The target was a phosphotyrosine protein phosphatase I domain-containing protein from Chloroflexota, possibly just one domain of it: MPSVLFVCTANRFRSPLASAFFRDALRSLRADETWEVDSAGAWTIPGLPVLPEVSLIARKYGLDLARHRSKPVTEALLSNFDLILVMETGHLEALQNEFPSHSGRIYLLSQVTEGRVYSVPDLIHSAESMMEVGGNLHDLIRSGFENICALAIRLREARGGSSNPDRAG

The starting design was a 67-residue minibinder: MKLDADAPHLSDEDRDELIDRIERKIATSDPADAPLLRYYQDQLRNGEMSVRYRRHFLRHLQRILRI

This is the structural model for those sequences.
Amino acid sequence: MPSVLFVCTANRFRSPLASAFFRDALRSLRADETWEVDSAGAWTIPGLPVLPEVSLIARKYGLDLARHRSKPVTEALLSNFDLILVMETGHLEALQNEFPSHSGRIYLLSQVTEGRVYSVPDLIHSAESMMEVGGNLHDLIRSGFENICALAIRLREARGGSSNPDRAG
Amino acid sequence: MKLDADAPHLSDEDRDELIDRIERKIATSDPADAPLLRYYQDQLRNGEMSVRYRRHFLRHLQRILRI
């Protein structure tokens, strides 16, 4: 199954929304059960719910994040996903340095979706700013949906392709 | 406080000041957020971070502490 992991800092705002928006786009194509989609945080602890405002944002798009619980990025988690999409340029540098064996599968969301290098901002100072970020993130995932899927499939094939010559190994 | 997230080392004075600022943040935040904020204090006390990983952690702290 192709697989995508969305990463932000605390796994309580941007990455749960991105995961939900991408999963919703897959569901529209009846492909959601043939993909693995999840989210994690670079600097977080397990078990935290999304921020209250994030639940409201998700509901605006017909999505429910009440069961979301935060989890940290780990080596084991990264190994389970073909494509790792990070929100910030700082996340990209930090994770590539901390997890160098996975660096070839870690990409900046804005670059994959629209070919530009910028960070999806962590603007949590007001409900209005969070709604704006959430809406921009929704649009980015939807407009870049085919690019995300194509990259995840290419990376999966590269991982399986490296083992294909030895099919027994 | 003038924190330089790009400095090669975090001084003991700056580390202690950050820990104190996080403690004040806990006192004015939703109690449900205290475990995450104490996790950040633990990372400051005990973390063995690479310079680049530390830089991004410190910039995150600057954002949440508004410093």

The site combined target loops, including T9, R12 and the stretch from A42 to L51, with a helical face running from G90 to E98. In the binder's second helix, D33 formed a salt bridge with target R12, while L36, Y39 and Y40 lay along the loop bearing target W43. In its third helix, Y53 and F57 also met W43, H56 rested on the helical face, H60 touched target T9, and arginines paired with target E88 and E93.

Every structure and binding effect described here was computed, not measured.

## Mutant 1: Y39G

Predicted binding with Y to G at position 39 worsened sharply. The tyrosine had rested against target W43, T44 and I45, and the mutant could not be placed reliably. Glycine probably left that surface uncovered and may also have loosened the helix.

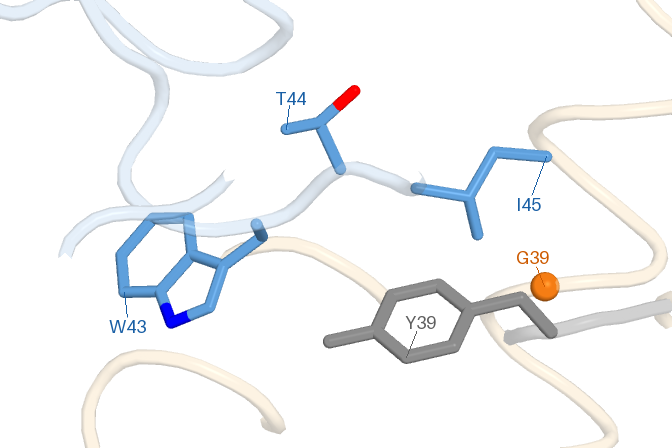
Y to G at position 39 beside target W43, T44 and I45, with the old side chain gray, the new residue orange and target residues blue. The close-ups each come from a single predicted structure, whose polar contacts are dashed; the description keeps to bonds found in a majority of the models.

## Mutant 2: L36F

With L to F at position 36, the modelled grip on the target loosened greatly. Leucine had fitted against target T44 and L48, whereas the mutant had no dependable bound arrangement. A rigid aromatic ring may have been too bulky for the space.

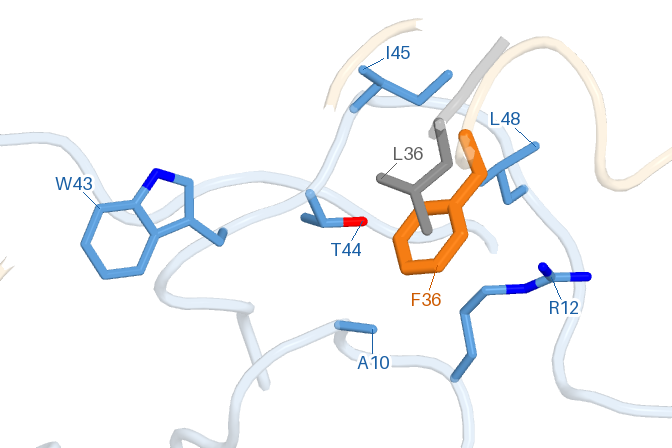
L to F at position 36, near target R12, T44 and L48.

## Mutant 3: D33W

When D to W at position 33 went into the binder, predicted affinity fell steeply. Aspartate had paired with the positive charge of target R12, which a large, neutral tryptophan cannot do. That loss was a plausible cause, although the mutant's placement was uncertain.

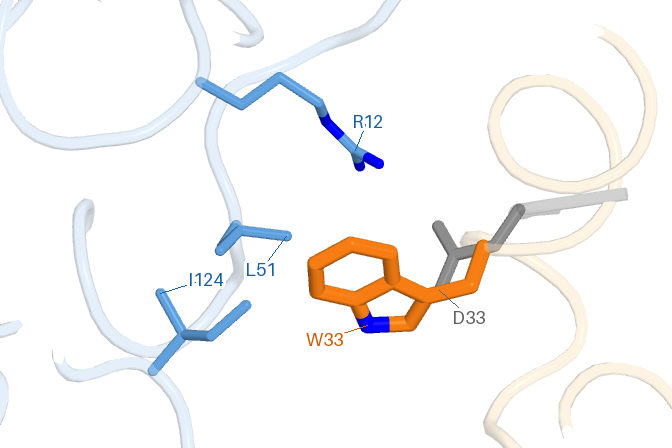
D to W at position 33, with target R12, L51 and I124.

## Mutant 4: H60S

The computed affinity with H to S at position 60, set against the parent, came out far behind. The histidine ring had leaned on target T9, and serine was perhaps too short to replace it. No trustworthy complex emerged to confirm this.

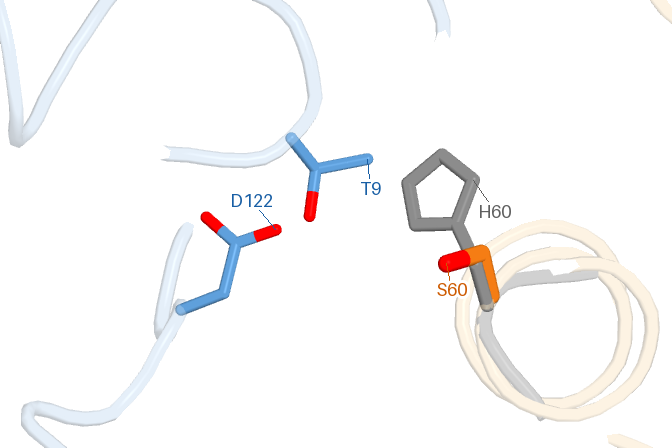
H to S at position 60, overlaid on the parent's pose, near target T9 and D122.

## Mutant 5: Y39N and H56N

Owing to Y to N at position 39 and H to N at position 56, the modelled complex weakened severely. The tyrosine had covered target W43, T44 and I45, and the histidine target G90 and A94. With both rings replaced by small amides, the binder found no convincing position, and the damage could not be assigned to either change.

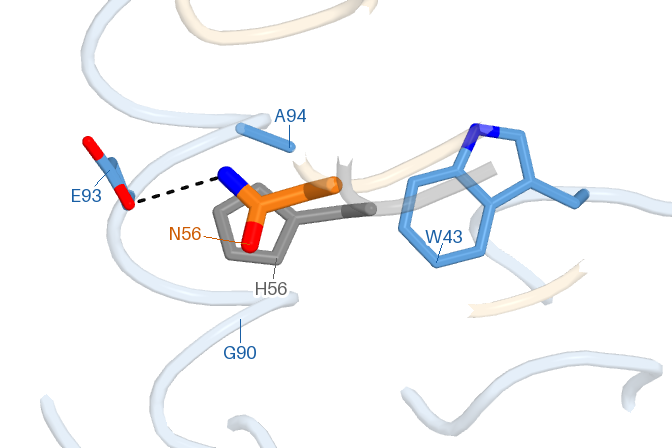
H to N at position 56, facing target W43, G90, E93 and A94.

## Mutant 6: Y53E

Here Y to E at position 53 was examined, and predicted binding was diminished by it. Tyrosine had hydrogen-bonded to the backbone of target A42 and nestled among W43, A94 and E98. The mutant's geometry was unresolved, but glutamate lacked the ring and may have been repelled by target E98.

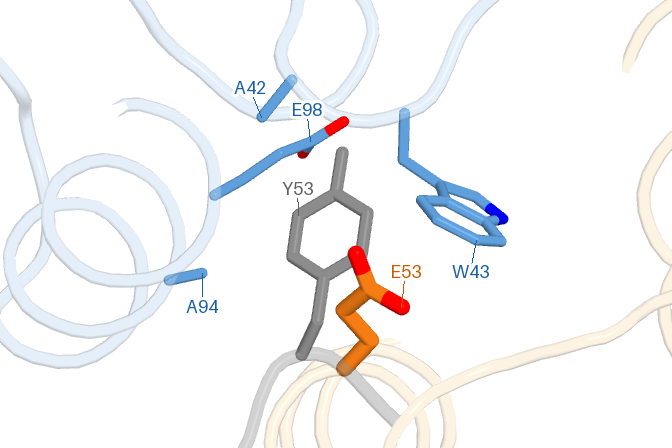
Y to E at position 53, among target A42, W43, A94 and E98.

## Mutant 7: R52V

Predicted binding with R to V at position 52 improved. Arginine had lain against target E93 and formed a salt bridge with it. Valine gave up the bridge but touched both E93 and N97 of the target. A compact side chain may have sat better on this helical face, where binder R55 already offered E93 a positive charge. This mutant became the parent.

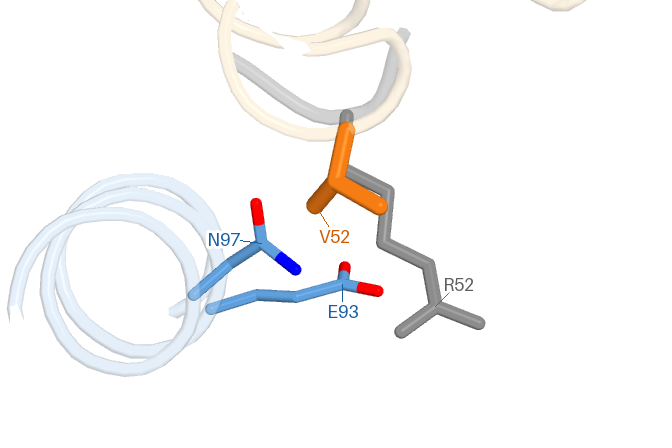
R to V at position 52, beside target E93 and N97.

## Mutant 8: P35K

With P to K at position 35, the modelled grip tightened. Proline had only grazed target I45, and lysine brushed both I45 and L48. Such faint contacts hardly explained the gain, which may have come from lysine's charge or its greater ease in a helix. The change was carried forward alongside V52.

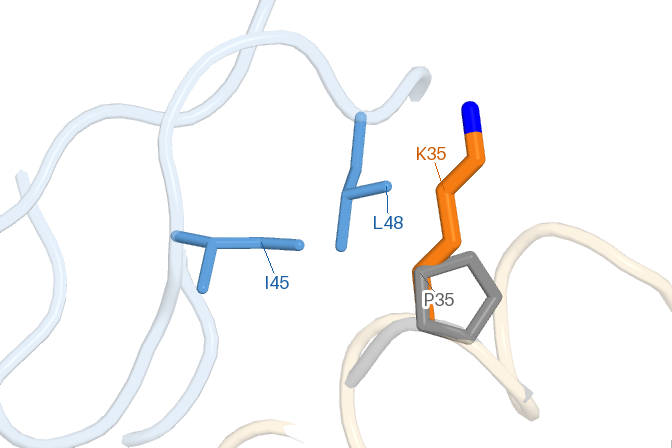
P to K at position 35, near target I45 and L48.

## Mutant 9: L36E

When L to E at position 36 was introduced, predicted affinity fell. Leucine's contact with target T44 gave way to a salt bridge with R12 and contact with L48. Binder A32 and K35 also settled against target P49 and L48, respectively, but binder Y40 lost its hydrogen bond to the target's W43 backbone. The additions apparently did not repay that loss and the cost of bringing a charge into the interface.

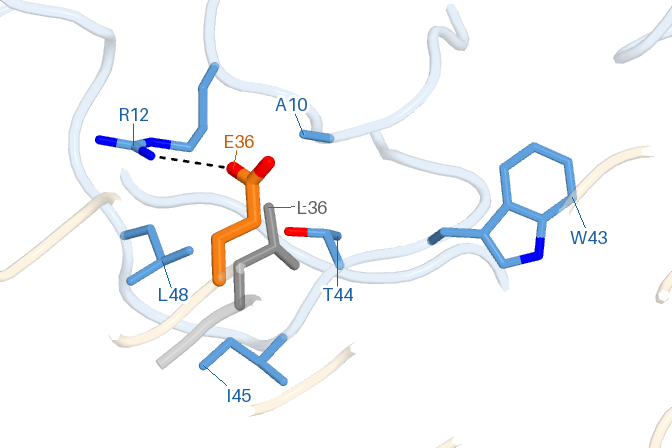
L to E at position 36, with target R12, W43, T44 and L48.

## Mutant 10: Y39L

The computed affinity with Y to L at position 39 came out far behind the parent's. Leucine met target T44 and I45 just as tyrosine had, and binder K35 gained contact with I45. The contacts therefore did not explain the drop, though a broad, flat ring may have suited the loop better.

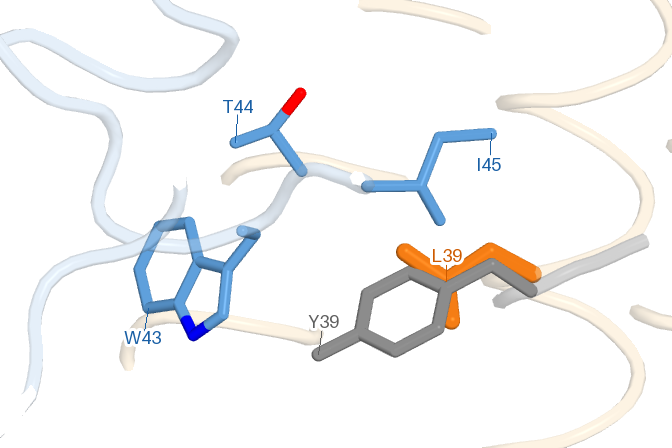
Y to L at position 39, against target W43, T44 and I45.

## Mutant 11: H56Y

After H to Y at position 56, the modelled complex stayed about as strong as before. Tyrosine kept histidine's hydrogen bond to target E93 and its contacts with W43, G90 and E93, but not A94. Binder R66 reached target H125, while binder Y53 lost a hydrogen bond to target W43. These shifts seemed to balance, and the parent kept histidine.

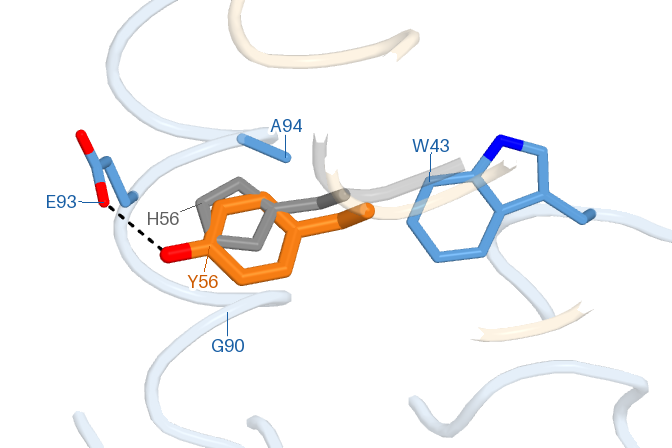
H to Y at position 56, facing target W43, G90, E93 and A94.

## Mutant 12: Y39E

Here Y to E at position 39 was examined, and predicted binding was greatly diminished. Glutamate still touched target I45 but no longer T44, and binder S50 lost its hydrogen bond to target N97. A charged, flexible side chain was probably a poor substitute for a ring beside the nonpolar I45.

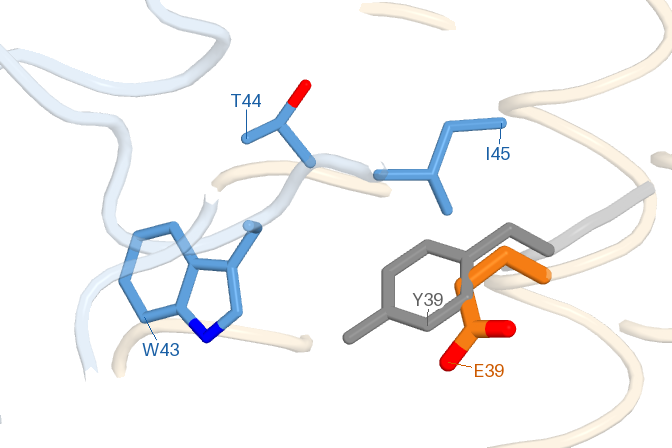
Y to E at position 39, beside target W43, T44 and I45.

## Mutant 13: K35N

Predicted binding with K to N at position 35 worsened. Lysine had skimmed target I45 and L48, whereas asparagine skimmed only I45, and binder Y53 lost contact with target E98. This suggested that lysine offered more than the absence of proline, perhaps through its length, charge or helix preference.

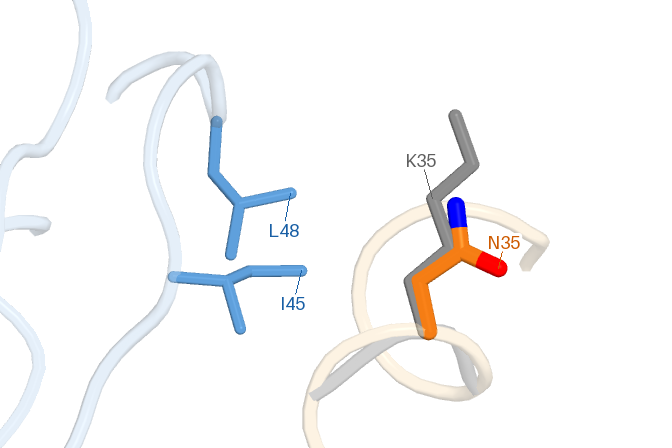
K to N at position 35, near target I45 and L48.

## Mutant 14: H56W and F57M

With H to W at position 56 and F to M at position 57, the modelled grip loosened drastically. Both original rings had pressed on target W43, and the histidine had hydrogen-bonded to target E93. The mutant could not be positioned with confidence. Crowding at 56, the missing ring at 57, or both could have been responsible.

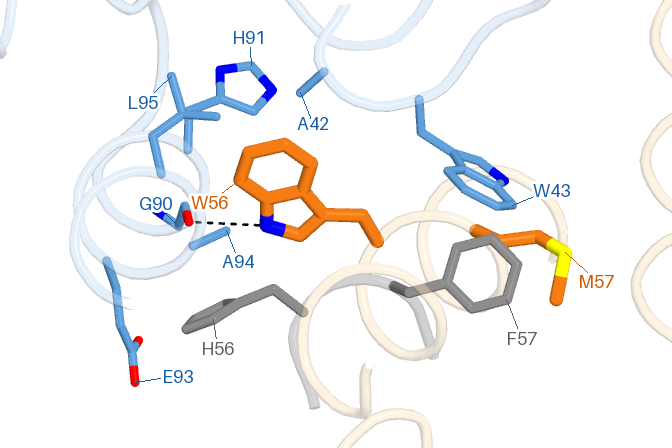
H to W at position 56 and F to M at position 57, around target W43, G90, E93 and A94.

## Mutant 15: Y40S

When Y to S at position 40 was put into the binder, predicted affinity fell sharply. Tyrosine had both lain against target W43 and hydrogen-bonded to its backbone. Serine scarcely reached that residue, and binder Y39 came away from target T44. A hydroxyl apparently did little without the ring that carried it to the loop.

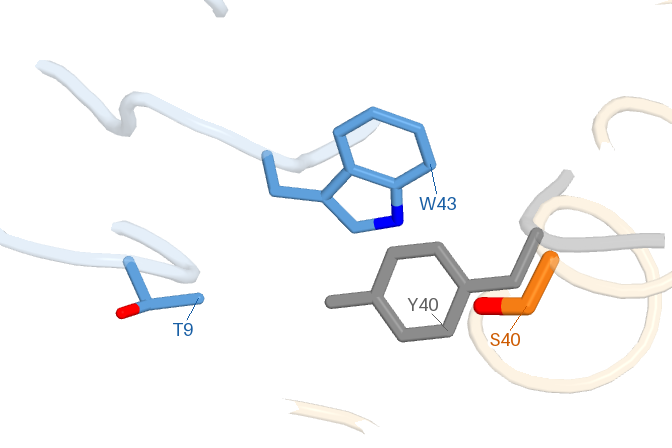
Y to S at position 40, with target T9 and W43.

## Mutant 16: R66Q

The computed affinity with R to Q at position 66 came out roughly even with the parent's. Arginine, in the binder's terminal loop, had made only glancing contact with target H125, and glutamine made no lasting contact. There was seemingly little to lose, and the change was not kept.

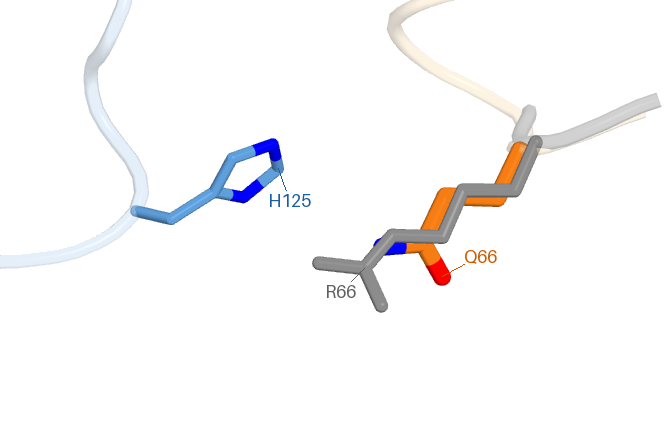
R to Q at position 66, near target H125.

## Mutant 17: D33W and L36V

Owing to D to W at position 33 and L to V at position 36, the modelled complex weakened. The salt bridge from position 33 to target R12 dwindled to a light touch. Valine exchanged leucine's firm contact with target T44 for marginal ones with W43, T44, I45 and L48. Because the parent had changed since mutant 3, the milder loss here did not show that valine compensated for tryptophan.

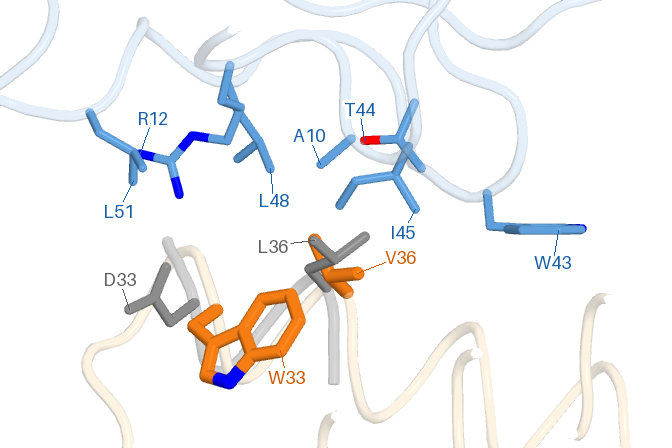
D to W at position 33 and L to V at position 36, near target R12, W43, T44, I45 and L48.

## Mutant 18: A32D and H60Y

Here A to D at position 32 and H to Y at position 60 were examined together, and predicted binding was enhanced. Alanine had hardly reached target R12 and L48, while aspartate sat against L48 and P49. Tyrosine kept histidine's contact with target T9 but not W43, and hydrogen bonds from binder S50 to target N97 and binder Y53 to target W43 disappeared. Fuller coverage of the loop or a larger ring on T9 may have outweighed those losses, but neither change was tested alone. Both were kept.

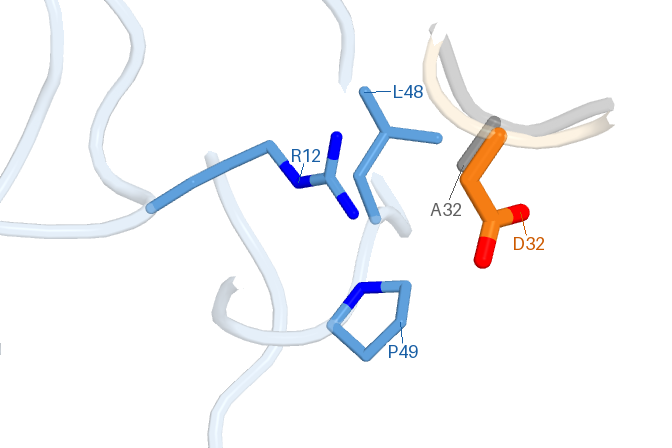
A to D at position 32, with target R12, L48 and P49.

## The resulting design

Mutant 18 was the best design overall: MKLDADAPHLSDEDRDELIDRIERKIATSDPDDAKLLRYYQDQLRNGEMSVVYRRHFLRYLQRILRI

It carried D32, K35, V52 and Y60, had a confidently modelled interface, and was predicted to bind far better than the starting design.

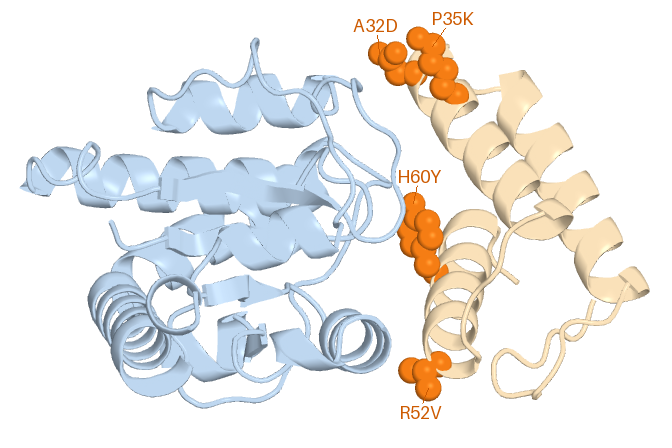
The whole final complex, with the target pale blue, the binder pale orange and side chains that differ from the start as orange spheres.

The predictions favored a binder that surrounded target W43 and its loop with rings. Binder Y39 covered target T44 and I45, and even leucine could not replace it. Binder Y40 and Y53 combined aromatic contact with hydrogen bonds to the target backbone. Position 56 accepted histidine or tyrosine, each bonding to target E93, while binder F57 also met W43 but was never changed alone.

Around that core, the predictions favored aspartate at 33 for target R12, leucine at 36, lysine at 35 and a compact valine at 52. Position 60 appeared to need a ring against target T9, with tyrosine doing well in company with aspartate at 32. Binder R55 and R63 paired with target E93 and E88 but went untested, and position 66 tolerated glutamine.

The changes to avoid, by these predictions, were swapping interface rings for small or acidic side chains, placing a bulky ring or a negative charge at 36, and replacing the aspartate at 33 with tryptophan. Close fit generally appeared to matter more than an extra salt bridge, since predicted binding fell when one was added at 36 and rose when one was given up at 52.